Mutating a minibinder against a heme NO-binding domain protein

Our target was a heme NO-binding domain-containing protein from Oscillochloridaceae, possibly just one domain of it. The site combined a helical face, rich in leucine and tyrosine, with a neighbouring strand. Every structure and binding effect here was computed; none was measured.

The target sequence: MEIGVFAHVDPASAFSFAIALPTLDLQRQWGRCNLLANYVAEYVAYQFPQREWAENLISTVTNEFLEAIALLAPAQSELFIRCFQLPETLELELEHRVEAELVDLYMAFLAELADSLQEAHYFALLTATERPAVAFNQFGLAMLVHDFSARIAARLDPQTKRICVRVSLPTREITG

The starting minibinder, 79 residues long: MRRRRSERRDEEIIEEMEEILRSGRYDDDALKRLDRLVEQVEDPRDKRRARRLIASFRFIRKLKEMGDDDVRLEIRFPR

The two are predicted to dock like this:
């Protein structure tokens, strides 16, 4: 099952970054989402002339997704984070498993974010009070997508419940 | 085109820093050595690579200090 469009990444491109770690660590210690997000942001921000702005933006986006993953993923699973620099975007990719009972909720939410060109969908997310927000912070993710013109793509393997989420951040938003 | 002497020296410094990370020892002596090596790197592009290596070292060390010695980590350091 696929949502949105995955930008093509040339394996020979100039910059890529990848890390893998168990999701259990995110679930047990609140500081670890921020620690990981800050590391990813610091590593990637050296690509950009306005390093502090890039670092803050990348850390904020990464942290919000990590906090969602901490609530969505099974305790005994792995998280993969990849970043790729393309001419007009930075691609942030998060690959992880999702609890079976949360898969449909998460995929439906990501589909709404992928349709972000329709302002009414974003506004509906901001004003919805009946959603089961206790699963993860839908409002925070929606704000980031809207505020930074991020594009979302996702690919779900329904057999393994493994999802690959790709966030495309326009380079103009990263450079300020 | 022939590389300048400082570029060859910077590459040797980067290789030494990579070897320190590959050794798996994340103690204070290793960090002090990394700090000294970063200061010796002259080329701005190589200095960014060196700073990334130190950032990676500190991150891995922080995870180990938080009790992650029993957890398997895969960190890939791109070129």
């Amino acid at each position: 099952m696929e949502i949105g469009v995955f930008a093509h990444v040339d394996p020979a491109s100039a910059f890529s970054f990848a890390i893998a770690l168990p999701t259990l660590d995110l679930q047990r210690q609140w500081g670890r989402c921020n620690l990981l997000a800050n590391y990813v942001a610091e590593y990637v921000a050296y690509q950009f002339p306005q390093r502090e702005w890039a670092e803050n933006l990348i850390s904020t986006v990464t942290n919000e997704f990590l906090e969602a993953i901490a609530l969505l993923a099974p305790a005994q699973s792995e998280l993969f984070i990849r970043c790729f620099q393309l001419p007009e975007t930075l691609e942030l990719e998060l690959e992880h498993r999702v609890e079976a009972e949360l898969v449909d909720l998460y995929m439906a939410f990501l589909a709404e974010l992928a349709d972000s060109l329709q302002e009414a969908h974003y506004f509906a997310l901001l004003t919805a009070t009946e959603r089961p927000a206790v699963a993860f912070n839908q409002f925070g993710l929606a704000m980031l997508v809207h505020d930074f013109s991020a594009r979302i793509a996702a690919r779900l393997d329904p057999q393994t419940k493994r999802i690959c989420v790709r966030v495309s951040l326009p380079t103009r938003e990263i450079t300020g | 085109m022939r590389r300048r002497r400082s570029e060859r020296r910077d590459e040797e410094i980067i290789e030494e820093m990579e070897e320190i990370l590959r050794s798996g020892r994340y103690d204070d002596d290793a960090l002090k050595r990394l700090d000294r090596l970063v200061e010796q790197v002259e080329d701005p592009r190589d200095k960014r690579r060196a700073r990334r290596l130190i950032a990676s070292f500190r991150f891995i060390r922080k995870l180990k200090e938080m009790g992650d010695d029993d957890v398997r980590l895969e960190i890939r350091f791109p070129r």

The binder laid its third helix across the target's helical face, with its own strand nearby. Each variant was built on, and compared with, the best design so far, the baseline.

1. We began with R48N/R52F/P78A. Binder R48 leaned on target Y46, and P78 grazed S16 and Y43. R52 rested against F15, Y43 and Y46 and hydrogen-bonded to the Y43 backbone. Where these mutations were made, predicted affinity slipped. F52 found target F17, Y39 and Y43, but N48 and A78 made only glancing contact. Phenylalanine cannot supply arginine's hydrogen bond, and both mutated helix positions had left Y46, so either loss may have mattered.

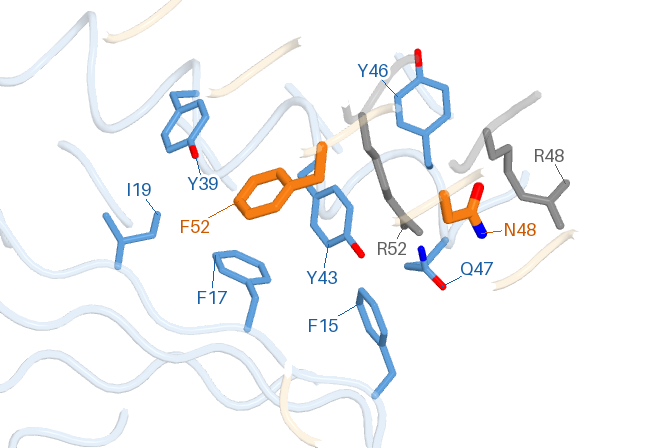
R52F and R48N near target F15, Y39, Y43 and Y46, with old side chains gray, new ones orange and target residues blue. Throughout, dashed lines are the polar contacts of just the one model drawn; the text goes by what most predictions agree on, which may be fewer bonds.

2. Next came F59W/M66H/E74I. Binder F59 sat among target I19, L35, L36 and Y39, M66 lay against Q29 and R32, and E74 brushed I19 and A20. Modelled against the target, this variant showed a large loss in affinity. It had no reliable placement, and so no contacts to read. Tryptophan may have been too bulky for that hydrophobic patch.

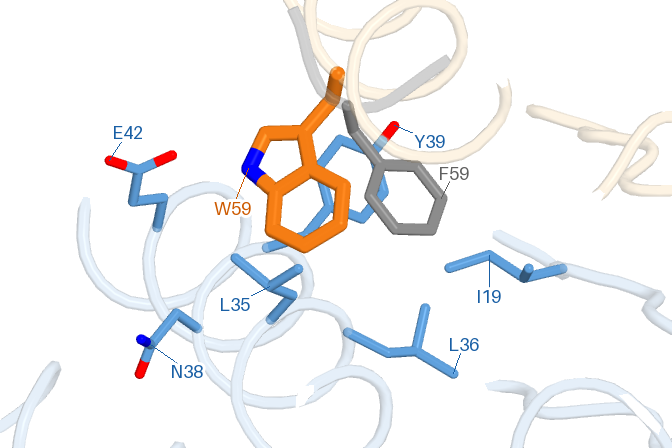
F59W with target I19, L35, L36 and Y39.

3. F59T/F77L/P78R changed the same phenylalanine and the binder's tail, where F77 skimmed target Y43 and P78 skimmed S16 and Y43. The prediction called for sharply reduced binding. The model could not settle on a complex. Small, polar threonine would probably leave much of the patch uncovered, though the tail mutations could have contributed.

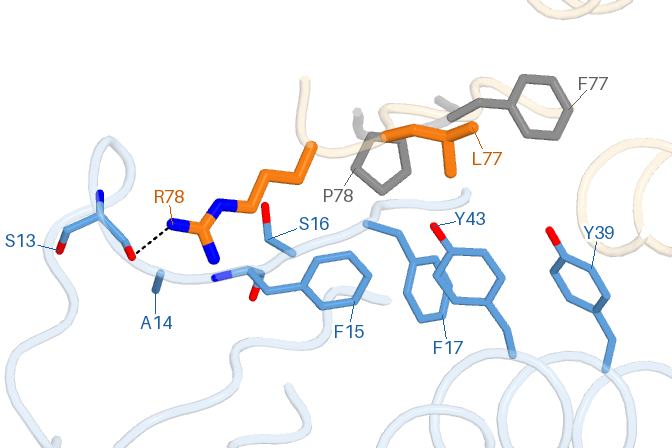
P78R and F77L near target S16 and Y43.

4. R52M/F59Q/R76F replaced the binder's arginine at target Y43, its phenylalanine at L35 and L36, and an arginine just reaching F17 and A18. The computed verdict was a badly impaired binder. Its position was uncertain. Losing a hydrogen bond while putting a polar amide among leucines was a plausible cause.

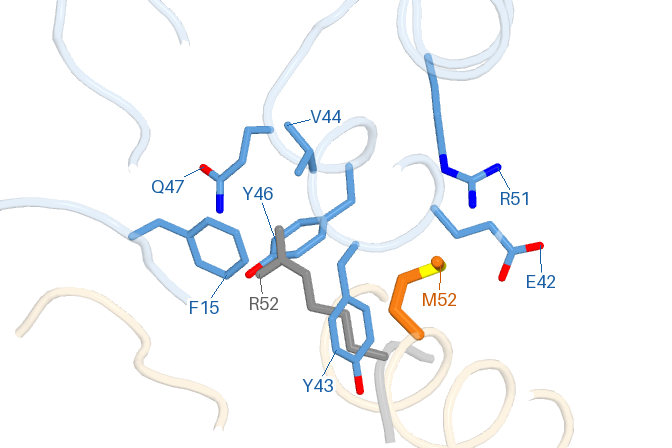
R52M with target F15, Y43 and Y46.

5. R52M/L73Y/F77L again changed binder R52, along with L73 and F77, which lightly touched target A20 and Y43 respectively. With these mutations, predicted affinity fell steeply. Y73 reached target L21 and L77 stayed peripheral, while M52 kept only its packing on Y43, without the hydrogen bond. That pointed again toward a need for arginine at 52, though the larger tyrosine might also have fitted poorly.

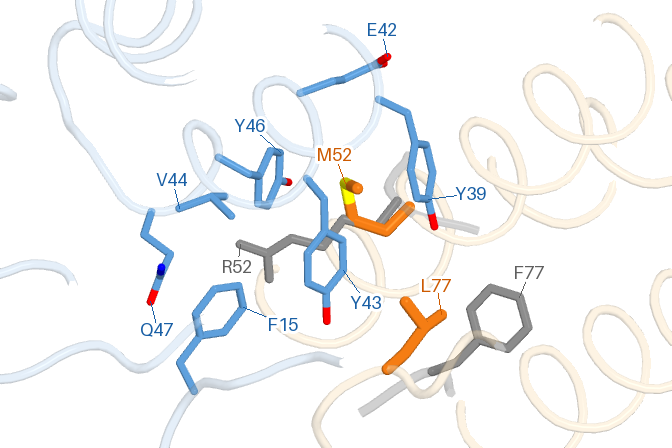
R52M and F77L near target F15, Y43 and Y46.

6. In F59E/D68E/L73I, the binder positions were F59 on the hydrophobic patch, L73 beside target A20, and D68, which formed a salt bridge with R32 close to the like-charged D25. The model returned a large loss in affinity. No trustworthy arrangement emerged. The other mutations were conservative, so I suspected the cost of burying glutamate's charge at 59.

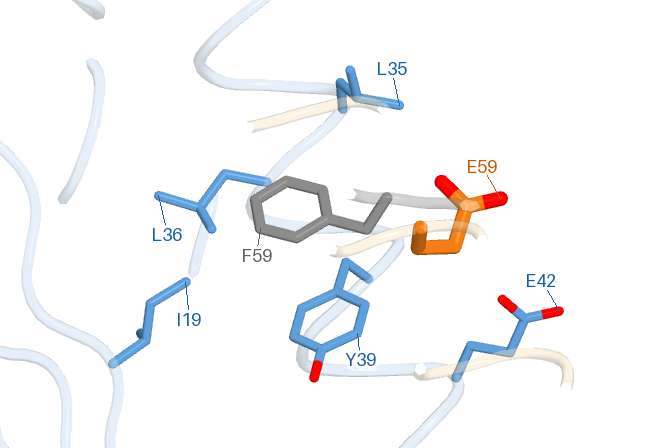
F59E with target I19, L35, L36 and Y39.

7. We then looked at R58M/F59Q/I75L. Besides F59 on its patch, this involved binder R58, salt-bridged to target E42, and I75, which grazed A18 and Y39. Binding was predicted to be greatly reduced. The binder again lacked a dependable pose. Methionine could not keep the salt bridge, and glutamine probably suited the leucines poorly.

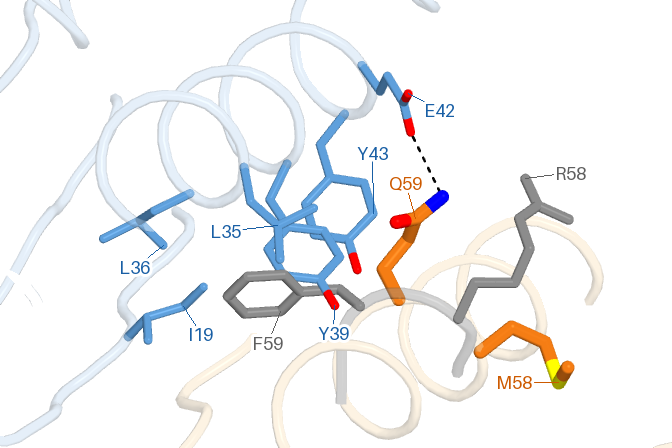
F59Q and R58M near target L35, L36, Y39 and E42.

8. R58Y/F59R/K62R altered the binder's E42 partner, the adjacent phenylalanine, and K62, which lay on target L35. The modelled result was a severely impaired binder. Its placement was unresolved. A positive charge at 59 seemed no more welcome among hydrophobic residues than a negative one, although the salt-bridging R58 was gone too.

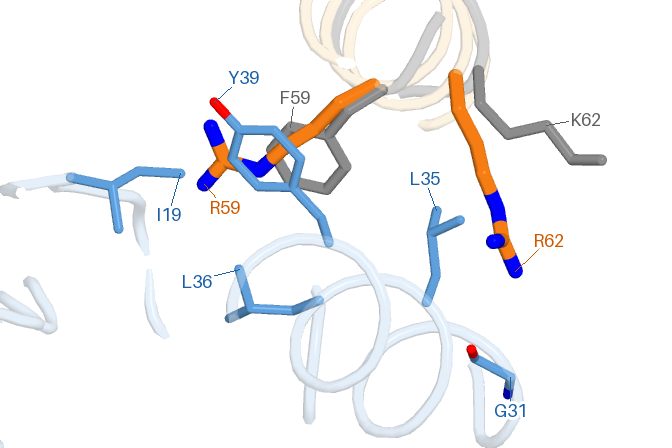
F59R and K62R near target L35, L36 and Y39, with the variant laid onto the earlier design's pose.

9. L73I/E74D/F77I concerned the binder's strand and tail, where L73 brushed target A20, E74 brushed I19 and A20, and F77 brushed Y43. Here predicted affinity was essentially preserved. I73 settled on target I19 and I77 on Y43, while D74 remained loosely engaged. Each mutation kept its residue's hydrophobic or acidic character, which may explain the tolerance. We kept the starting design.

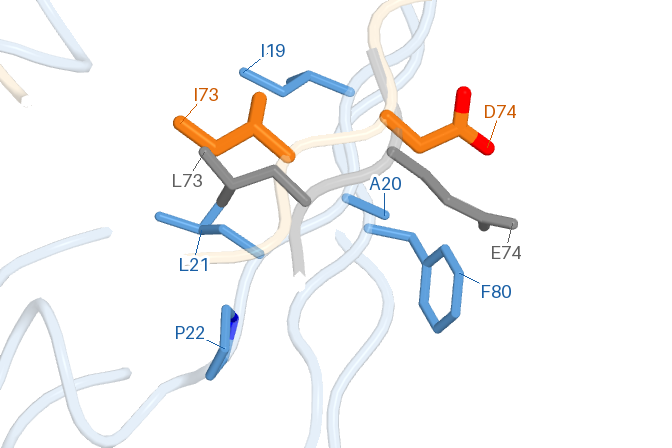
L73I and E74D near target I19 and A20.

10. In R3F/K62E/F77L, binder R3 had no persistent target contact, K62 lay on target L35, and F77 skimmed Y43. Against the target, this variant gave a predicted gain in affinity. The mutated positions touched much the same things as before, so their contacts did not explain it. Elsewhere, binder R52 left Y46, but D68 met D25, E74 met F15, and R76 hydrogen-bonded to the A12 backbone. A better-seated strand may have helped. We carried all three mutations forward as the new baseline.

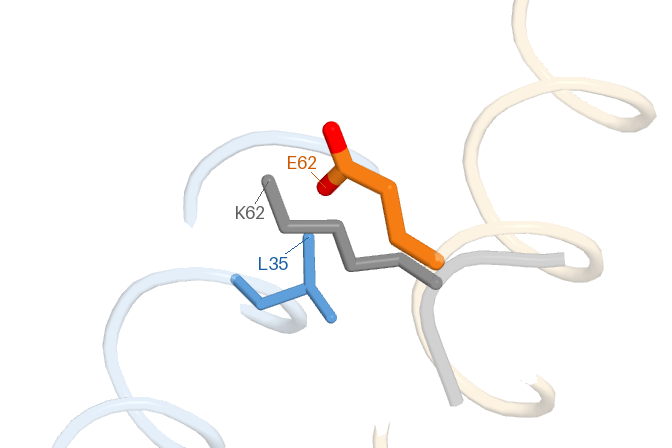
K62E beside target L35.

11. On that baseline came D68N/I75A/R76H. Binder D68 contacted target D25 and R32, and I75 rested on Y43. R76 paired backbones with S16, lay against S13, F15 and S16, and hydrogen-bonded to the backbones of A12, S13 and Y43. The predicted call was reduced binding. A75 still touched Y43, but N68 only grazed P22, and H76 retained just the backbone pairing. Histidine probably lacked arginine's reach, and losing the R32 contact may have added to the cost.

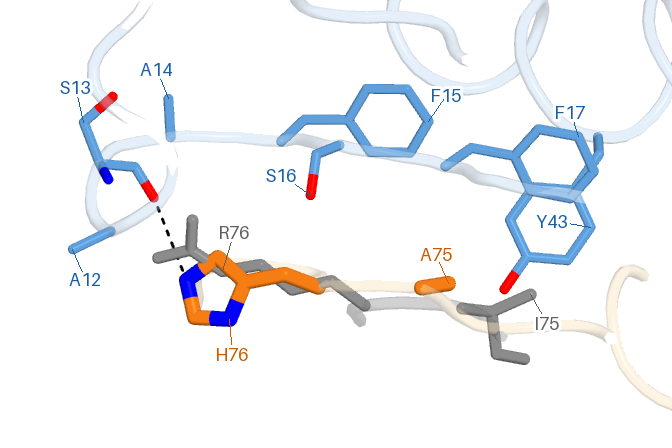
R76H and I75A near target A12, S13, S16 and Y43.

12. For D70T/R72Q/E74L, binder D70 started on target P22. R72 paired backbones with A20 and formed a salt bridge with target E78, while E74 paired with A18 and lay on F15. The computed verdict was an impaired binder. The pose shifted, T70 lost steady contact, and Q72 and L74 only grazed the target. Even the unmutated R76 lost its S16 pairing, suggesting that the binder's strand had come unzipped.

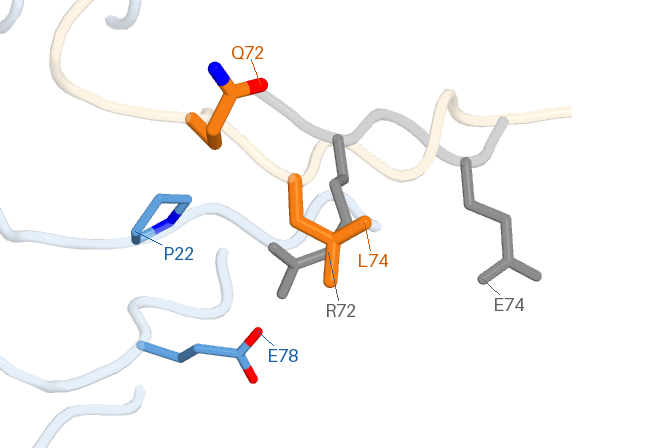
E74L and R72Q with target P22 and E78, the old binder laid onto the new pose.

13. F59L/E74Y/R76F changed binder F59, now on target L35, L36 and Y39, E74 at F15 and A18, and R76 with its backbone hydrogen bonds. Where these were introduced, modelled affinity dropped heavily. L59 kept the same neighbours, and Y74 still paired with A18, though it moved from F15 to A20. F76 lost all of arginine's hydrogen bonds. That was the most visible damage, but leucine may also have filled the patch less fully.

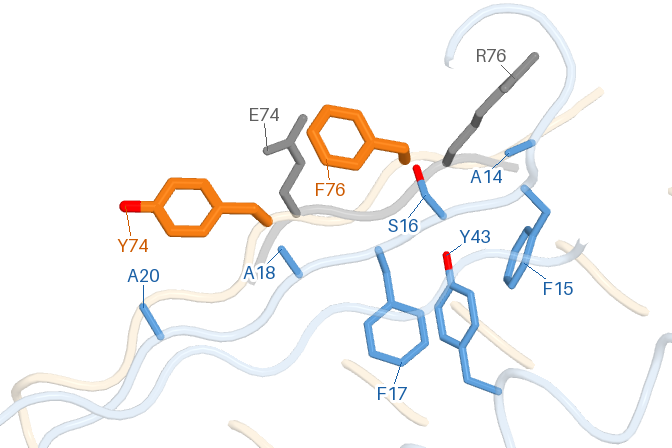
R76F and E74Y near target F15, S16, A18 and A20.

14. In R48I/D68V/R72T, binder R48 lay on target Y46 and Q47, D68 sat between D25 and R32, and R72 contacted A20 and E78. This variant showed a computed gain in affinity. I48 kept Y46, V68 packed against R32, and T72 kept the A20 backbone pairing, so the salt bridges at 68 and 72 were dispensable together. Valine may have relieved repulsion from D25 while holding R32, which asparagine had not done, and threonine generally suits strands. No mutation could be credited alone, and all three entered the baseline.

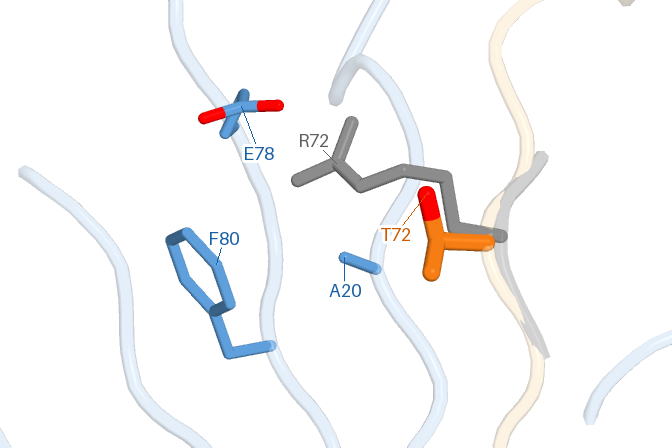
R72T near target A20, E78 and F80.

15. In R5P/P44E/M66Q, binder R5 and P44 had no lasting target contact, while M66 lay on target G31, R32 and L35. The prediction showed essentially no effect on binding. P5 and E44 stayed out of contact, and Q66 hydrogen-bonded to R32, perhaps offsetting the lost packing. The baseline stood.

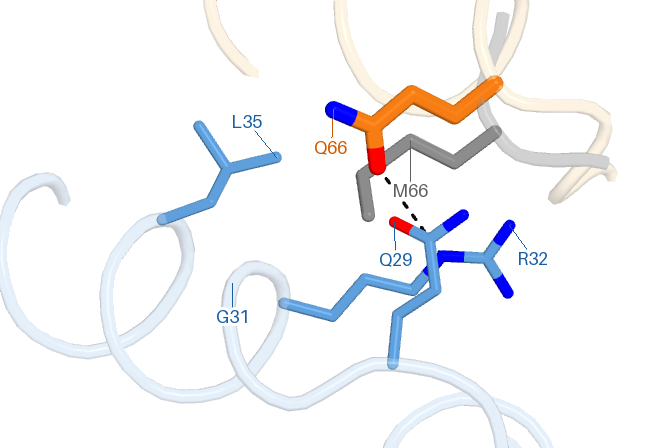
M66Q near target G31, R32 and L35.

The best design overall was therefore variant 14, carrying R3F/R48I/K62E/D68V/R72T/F77L. It had a confidently modelled interface and was predicted to bind far better than the start.

Its sequence: MRFRRSERRDEEIIEEMEEILRSGRYDDDALKRLDRLVEQVEDPRDKIRARRLIASFRFIRELKEMGVDDVTLEIRLPR

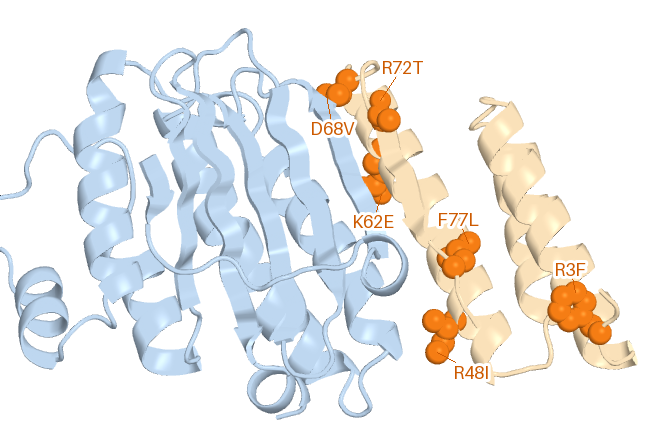
The final complex, with the target pale blue, the binder pale orange and side chains that differ from the start as orange spheres.

So what did this target want? The predictions favored phenylalanine at binder position 59, against target I19, L35, L36 and Y39. They favored arginine at 52, hydrogen-bonding to the Y43 backbone and Q47, and at 76, reaching the backbones of A12, S13 and Y43. Every variant replacing one of these fared worse, though always with other mutations present.

They also favored a binder strand paired through 72, 74 and 76 with target A20, A18 and S16, with hydrophobic side chains at 73 and 75. Binder S56 hydrogen-bonded to Y39, and isoleucine at 48 and valine at 68 suited target Y46 and R32. Position 62 accepted either charge, and 66 accepted methionine or glutamine. The changes to avoid, on these predictions, were polar, charged or differently sized residues at 59, loss of the arginines at 52 and 76, and anything that loosened the strand pairing.